Side-chain requirements for a nanobody against Helicobacter diaminopimelate epimerase

The site on Helicobacter diaminopimelate epimerase posed a mixed chemical problem. Formed largely from two loops, a helix end and neighbouring strands, it presented nonpolar side chains, polar backbone groups and charged residues close together. A binder had to cover the nonpolar surface without leaving polar groups buried and unpaired.

Target sequence: MQFIKYSSSGNDFLVFHTDVCDNGTRASLARRVCERHNGIGADGMVVLIPAKNVDYAYEWEFYNADGSRAKMCGNASRSVGHYAYTEGIAPRTHCFLSEVGLIGIELDKDDTTLVQSDLGVYTLIQEHIIESNPYGVDSWSLLDTGVPHLVGFVECENALPTKRDTILRDLRVKYNANITLVCVGAERIEYMTYERGVEDITLACGTGAAAAFVLALRNGLCENKAVLIPPSKETLWLSLGVDSHILFKGEVKRIARCDWFLGE

Starting nanobody sequence: EVQLQASGGGLVQAGGSLRLSCAASRSDFSLYSSGWYRQAPGKQRELVASIFPNGETNYPDSVKGRFAISRDNAENTVYLQMNSLKPEDTAVYYCNTRRGLRAEFWGQGTQVTVSS

A model of the two together, with the target as the first chain:
């Protein structure tokens, strides 16, 4: 069977489409193909399946590399949108149904490797949270951009952690949330996220970029569009769209067409 | 429900042109996107052109500038103009219509053979 390997900001996925219903074997397939040494290697497997009605182009089945079902990933949604376009399944602008609702997709008309996802609205849960920390954060905010994030602002980039530590872990456990630190520069916003479930700093958390952006905007630190730089150093574009929807745009790399020989 | 009839294939010399046609039996054809795909022996089927309801077209780099898809909604017909044909364009060409992944219909293939 064939997969297309994608990378969005260093988050890699194996993608295919089918009209065949899962008979309980896809979780095992995901574990085998995503394995880095004995499989193709990826962070997850995404399967595009038929839509149930005319309001969207397709649905997805999104599997983590361990075979568990994932709910949402902004990087995966951009890869899937590019796959649908290049396979002739959907136009540049379309939406699809995920476990968290409709996801809007727009490929740039001049450079189709730039893909924008509409992540929807955010929910501010709590502000002015005080937590002792070595990063220089005076107060934290807790918000949900598809998943919860505890966000703190710091004065300079070299204060952003590059390695996990016990403070990040303890905050993640206490708030049951991702931990995102943000440094706002003159022309770009730098951030990092200690991601729940991964339990480490990730290369480019899409919901983390969204959290950093909306709080920077709310605090008057940027306009309604901004350039965000994750640990991977790739460029992400964040903006606020109609009805306060968070728009998340970045490069998608279509890496390889892979023929899988080891069966389902 | 939808039947597609592809035609216009044949033998042509390198550098030549062919025009493929795909007629659909459905009167609401304008609500669907259409595509042309090809499959050479021993290879996977690949998209060579698509046209969406809003008139947007898409081509892979291998045929961009040489192939042009168009549609006539009044005649429920999709065309593929293939210019500057190369031996590597030799394949069975299939048309389809679809509405995302929800509804997809395929025509019978038409052989295109490009001699050197």
């Amino acid at each position: 069977m064939q997969f297309i390997k994608y990378s969005s900001s260093g988050n890699d996925f194996l993608v295919f489409h089918t009209d065949v219903c899962d008979n309980g074997t896809r979780a095992s397939l995901a574990r085998r193909v995503c394995e880095r040494h004995n499989g193709i290697g990826a962070d997850g497997m995404v399967v595009l399946i038929p839509a149930k009605n005319v309001d969207y182009a397709y649905e997805w089945e999104f599997y983590n590399a361990d075979g568990s079902r994932a709910k949402m990933c902004g990087n995966a949604s951009r890869s899937v949108g590019h796959y649908a376009y290049t396979e002739g399944i959907a136009p540049r602008t379309h939406c699809f149904l995920s476990e968290v609702g409709l996801i809007g997709i727009e490929l740039d008309k001049d450079d189709t490797t730039l893909v924008q996802s509409d992540l929807g609205v955010y929910t501010l849960i709590q502000e002015h949270i005080i937590e002792s920390n070595p990063y220089g954060v005076d107060s934290w905010s807790l918000l949900d951009t598809g998943v919860p994030h505890l966000v703190g602002f710091v004065e300079c980039e070299n204060a952003l952690p590059t390695k996990r530590d016990t403070i990040l872990r303890d905050l993640r456990v206490k708030y049951n949330a991702n931990i995102t630190l943000v440094c706002v520069g003159a022309e770009r916003i730098e951030y990092m996220t200690y991601e729940r479930g991964v339990e480490d700093i990730t290369l480019a958390c899409g919901t983390g970029a969204a959290a950093a952006f909306v709080l920077a905007l709310r605090n008057g630190l940027c306009e309604n569009k901004a350039v965000l730089i994750p640990p991977s150093k790739e460029t992400l574009w964040l903006s606020l769209g109609v009805d306060s929807h968070i728009l998340f745009k970045g490069e998608v790399k279509r890496i390889a067409r892979c023929d899988w020989f080891l069966g389902e | 429900e939808v039947q597609l009839q592809a035609s216009g294939g044949g033998l042509v010399q390198a550098g030549g042109s062919l025009r493929l046609s795909c007629a659909a039996s459905r009167s609401d054809f304008s609500l669907y996107s259409s595509g042309w795909y090809r499959q050479a022996p021993g290879k996977q089927r690949e998209l060579v052109a698509s046209i969406f309801p809003n008139g947007e077209t898409n081509y892979p780099d291998s045929v961009k500038g040489r192939f042009a898809i168009s549609r006539d909604n009044a005649e429920n017909t999709v065309y593929l103009q293939m210019n500057s044909l190369k031996p590597e364009d030799t394949a069975v060409y299939y048309c389809n219509t679809r509405r995302g992944l929800r509804a997809e219909f395929w025509g019978q293939g038409t052989q295109v053979t490009v001699s050197s």

All structures, and the effects of every mutation, were inferred from computational predictions rather than measured. Residues were numbered sequentially along each chain, not by an antibody convention. Each candidate carried one mutation in the binder and was compared with the reference, the best design up to that point.

The first candidate changed Glu56 to Thr in CDR2. The glutamate lay against target Arg92, forming a salt bridge with it and a hydrogen bond to its backbone. In the prediction, the mutation was a large loss for binding. No reliable complex emerged, plausibly because the short, neutral threonine could not replace the charge pairing. Glu56 was kept.

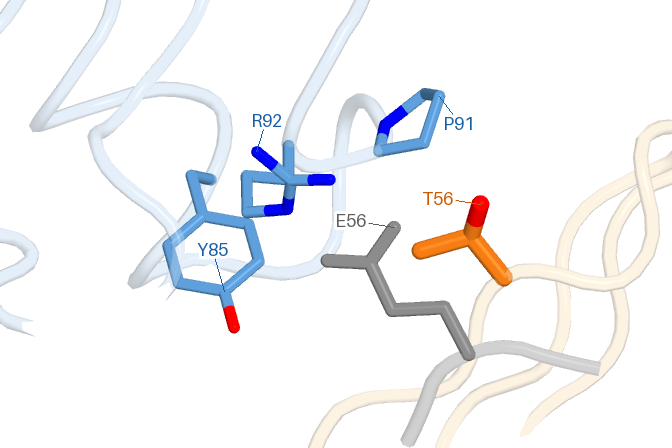
Glu56 to Thr near target Tyr85, Pro91 and Arg92, with the old side chain in gray, the new one in orange and target residues in blue. The close-ups each come from a single predicted structure, whose polar contacts are dashed; the description keeps to bonds found in a majority of the models.

Phe52 to Tyr, also in CDR2, altered a ring that rested on target Ala90 and Pro91. The predicted outcome was a gain in binding. Tyrosine preserved both contacts and added a hydrogen bond to the Ala90 backbone, suggesting that its hydroxyl found a polar partner beside the nonpolar patch. This candidate became the reference.

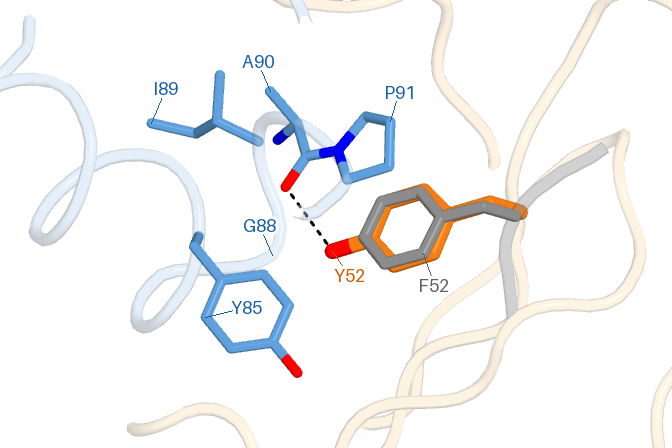
Phe52 to Tyr beside target Tyr85 and Gly88 through Pro91.

Tyr52 to Ser exchanged that ring, with its packing and its bond to Ala90, for a small side chain bearing a hydroxyl. The binder was predicted to underperform the reference by a wide margin. Serine only grazed target Pro91, so a hydroxyl apparently meant little without a ring to position it.

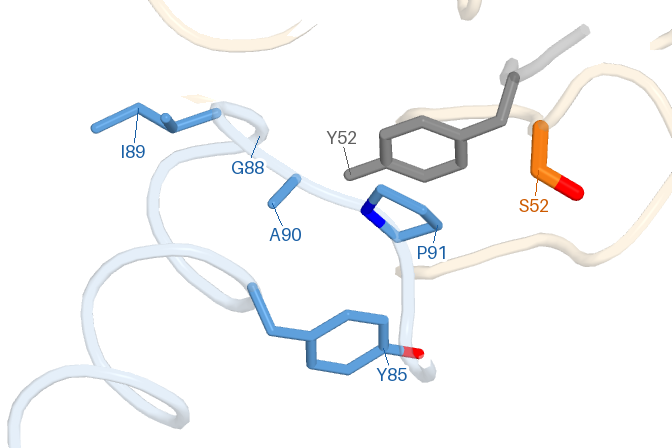
Tyr52 to Ser beside target Tyr85 and Gly88 through Pro91.

Tyr52 to Gln placed a flexible amide where the tyrosine met target Ala90 and Pro91. Under this variant, the modelled interaction was disfavoured, though less severely than with serine. Glutamine still leaned on Pro91 but lost both the packing and the hydrogen bond at Ala90. Its length probably allowed it to stand in for only part of the ring.

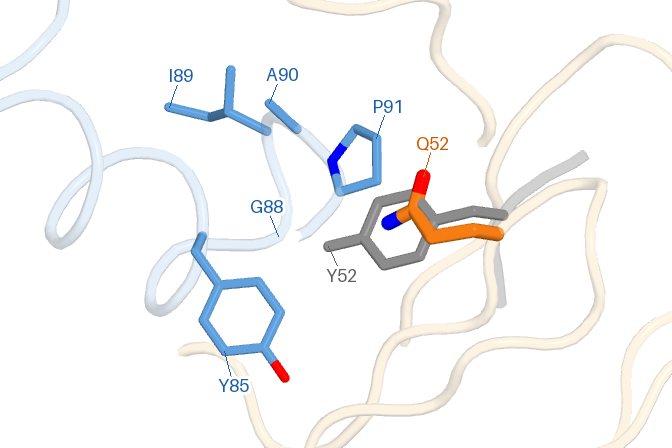
Tyr52 to Gln beside target Tyr85 and Gly88 through Pro91.

Tyr52 to Ile offered the same two target residues a branched aliphatic group. This gave what was expected to be a far poorer binder, and its placement on the target was uncertain. Nonpolar character alone seemed insufficient, since isoleucine lacks the flat face shared by phenylalanine and tyrosine. Tyr52 stayed.

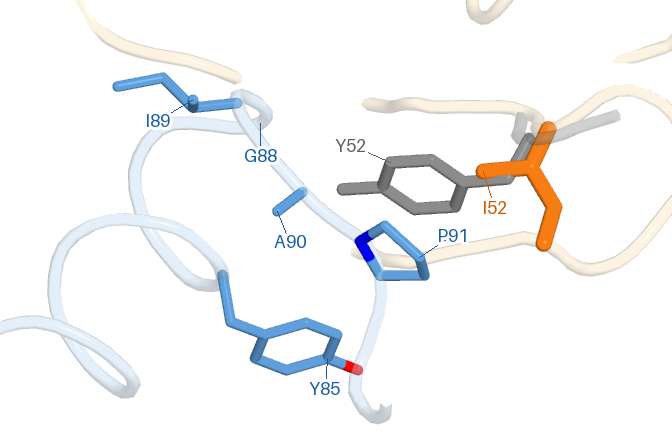
Tyr52 to Ile, overlaid on the earlier design's pose, beside target Tyr85 and Gly88 through Pro91.

In CDR3, Arg99 to Lys retained the positive charge of a residue that packed against target Val54. By the computed comparison, the mutation was a loss for binding. Lysine made only marginal contact with the valine, perhaps because it lacks arginine's broad, planar end group, and it was not adopted.

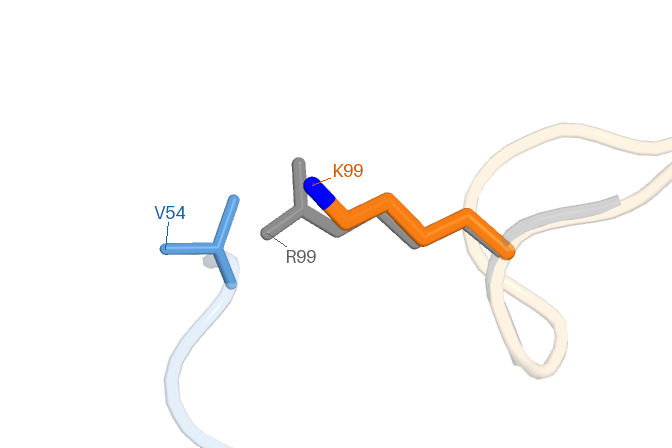
Arg99 to Lys next to target Val54.

Asn58 to Asp concerned a CDR2 residue that sat against target Tyr85, at the helix end, and hydrogen-bonded to both its backbone and its side chain. The predicted outcome was a large loss of binding, with no dependable arrangement of the two proteins. Aspartate has nearly the same shape, so the likely causes were the missing hydrogen-bond donor and the added charge. Asn58 was retained.

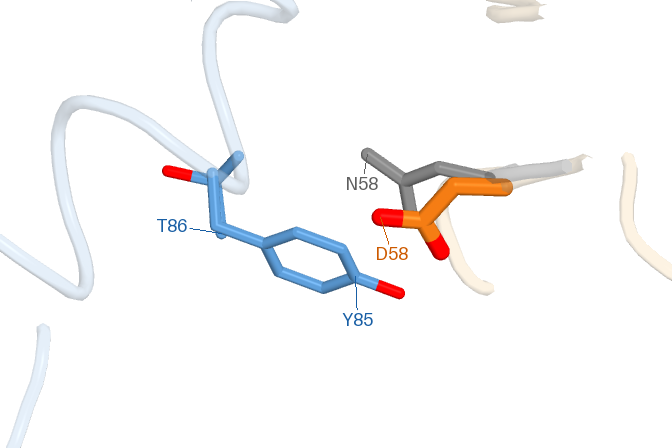
Asn58 to Asp, overlaid on the earlier design's pose, near target Tyr85 and Thr86.

Leu101 to Arg altered the CDR3 residue that nestled among target His17, Leu48, Ile49, Pro50, Tyr58 and Ile89, while its backbone hydrogen-bonded to that of Ala57. The binder bearing arginine fell far below the reference in the prediction and had no well-defined binding position. A long, charged side chain was probably ill suited to this mostly nonpolar pocket, and the leucine remained.

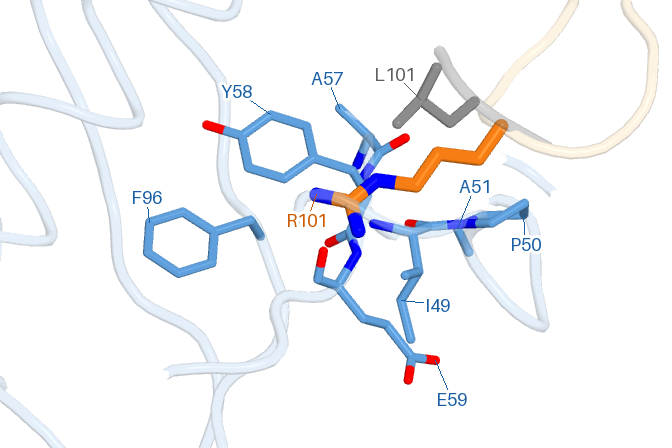
Leu101 to Arg, overlaid on the earlier design's pose, with target Ile49, Pro50, Ala51, Ala57, Tyr58, Glu59 and Phe96.

Tyr52 to Arg put a long cationic side chain in place of the ring on target Ala90 and Pro91. Under this variant, the modelled interaction was strongly disfavoured, and no credible complex was obtained. Arginine presumably could not reproduce the rigid aromatic fit, and its charge may have been unwelcome near target Arg92. The reference was unchanged.

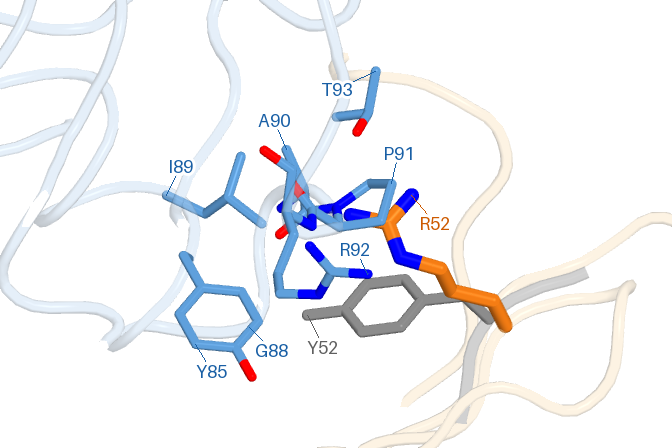
Tyr52 to Arg, overlaid on the earlier design's pose, with target Tyr85 and Gly88 through Thr93.

Gly100 to Met added a side chain at a CDR3 position that only brushed target Ala57 and Ile89. The result was predicted to be a much poorer binder, with no settled placement. The glycine's sparse contacts did not explain this, although methionine may have crowded the interface or restricted the backbone beside Leu101. Gly100 was kept.

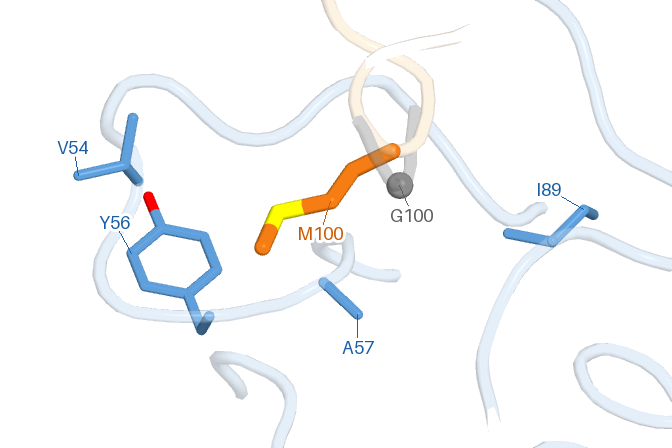
Gly100 to Met near target Val54, Tyr56, Ala57 and Ile89.

Arg99 to His introduced a compact ring where the arginine lay on target Val54. As modelled, the mutation was a gain for binding. Histidine kept that packing and added a hydrogen bond to the Val54 backbone, a combination that neither arginine nor lysine achieved and that probably accounted for the gain. Elsewhere, binder Glu56 came against target Pro91, while binder Leu47 and Leu101 lost contact with target Glu87 and Pro50, respectively. This candidate became the reference.

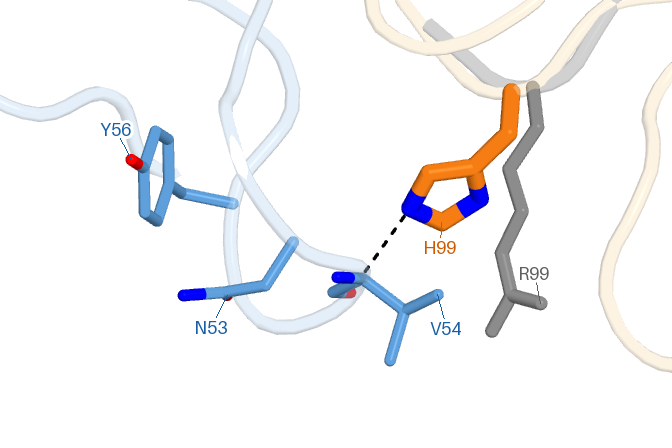
Arg99 to His near target Asn53, Val54 and Tyr56.

Asn58 to Val replaced the amide that hydrogen-bonded to target Tyr85 with a nonpolar group. The computed outcome was a large loss of binding. Valine packed against Tyr85 and Thr86 but made no hydrogen bonds. Binder Tyr52 now touched Tyr85 and bonded to its backbone, and binder Leu47 regained target Glu87, but binder Glu56 lost its Pro91 contact and its bond to the Arg92 backbone. Together with the aspartate result, this suggested that the neutral amide held CDR2 in position, and Asn58 stayed.

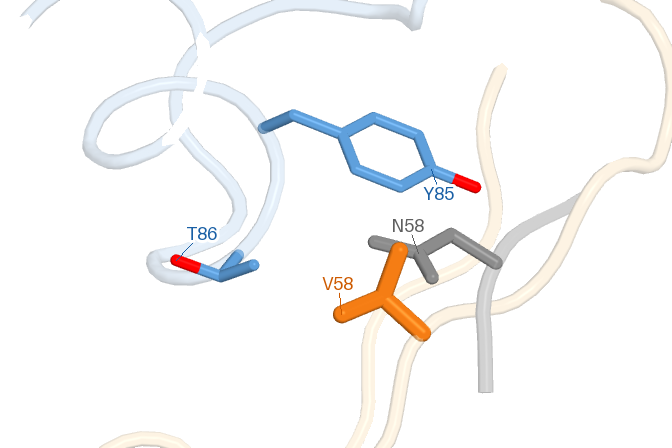
Asn58 to Val near target Tyr85 and Thr86.

Arg102 to Phe changed a CDR3 residue lying along target Ala51, Asn53 and Val54. The binder bearing phenylalanine was predicted to outperform the reference. The ring maintained those contacts and also reached Lys52. It may have covered the loop better while removing a positive charge near that lysine. The mutation was carried into the reference.

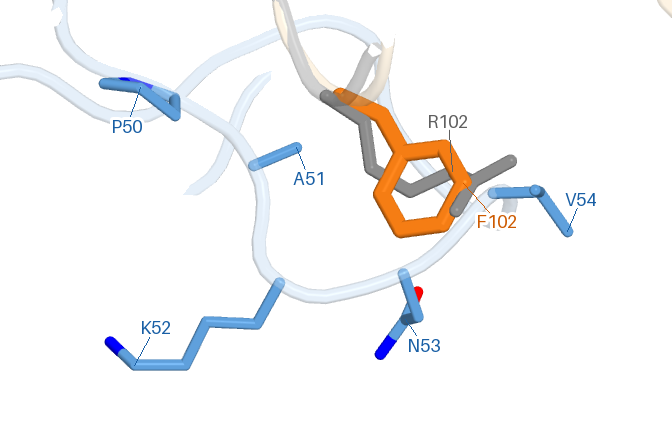
Arg102 to Phe along target Pro50 through Val54.

Leu101 to Val shortened the side chain held among target His17, Leu48, Ile49, Tyr58 and Ile89. Under this variant, the predicted interaction was strongly disfavoured, and the nanobody could not be placed with confidence. Valine was probably too short to fill the pocket. As arginine had also fared badly, both fit and nonpolar character appeared to matter, and Leu101 was retained.

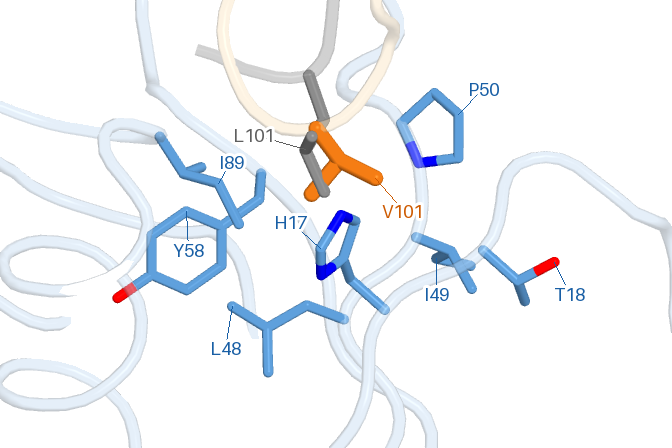
Leu101 to Val among target His17, Thr18, Leu48, Ile49, Pro50, Tyr58 and Ile89.

The best design overall combined Phe52 to Tyr, Arg99 to His and Arg102 to Phe. It had a confidently modelled interface and was predicted to bind far better than the starting nanobody.

Final sequence: EVQLQASGGGLVQAGGSLRLSCAASRSDFSLYSSGWYRQAPGKQRELVASIYPNGETNYPDSVKGRFAISRDNAENTVYLQMNSLKPEDTAVYYCNTRHGLFAEFWGQGTQVTVSS

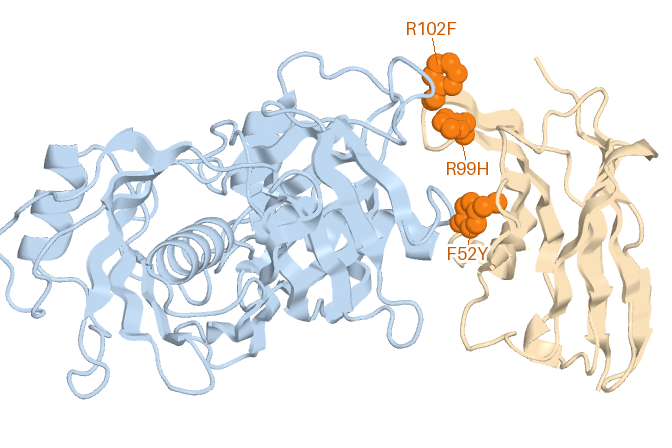
The whole final complex, with the target in pale blue, the binder in pale orange and the side chains that differ from the start as orange spheres.

For this target, the predictions favoured a CDR3 with leucine at binder position 101 to fill the nonpolar pocket, glycine at 100, histidine at 99 to cover target Val54 and bond to its backbone, and phenylalanine at 102 along target Ala51 through Val54. In CDR2 they favoured an aromatic ring at 52, preferably tyrosine, over target Ala90 and Pro91, glutamate at 56 to pair with target Arg92, and asparagine at 58 to hydrogen-bond with target Tyr85. Binder Leu31, Tyr37, Gln44, Leu47 and Arg98 also touched the target in the final model, but their requirements were not tested. The predictions argued against non-aromatic residues at 52, loss of the acid at 56, an acidic or nonpolar replacement at 58, lysine at 99, bulk at 100, and a charged or shorter side chain at 101.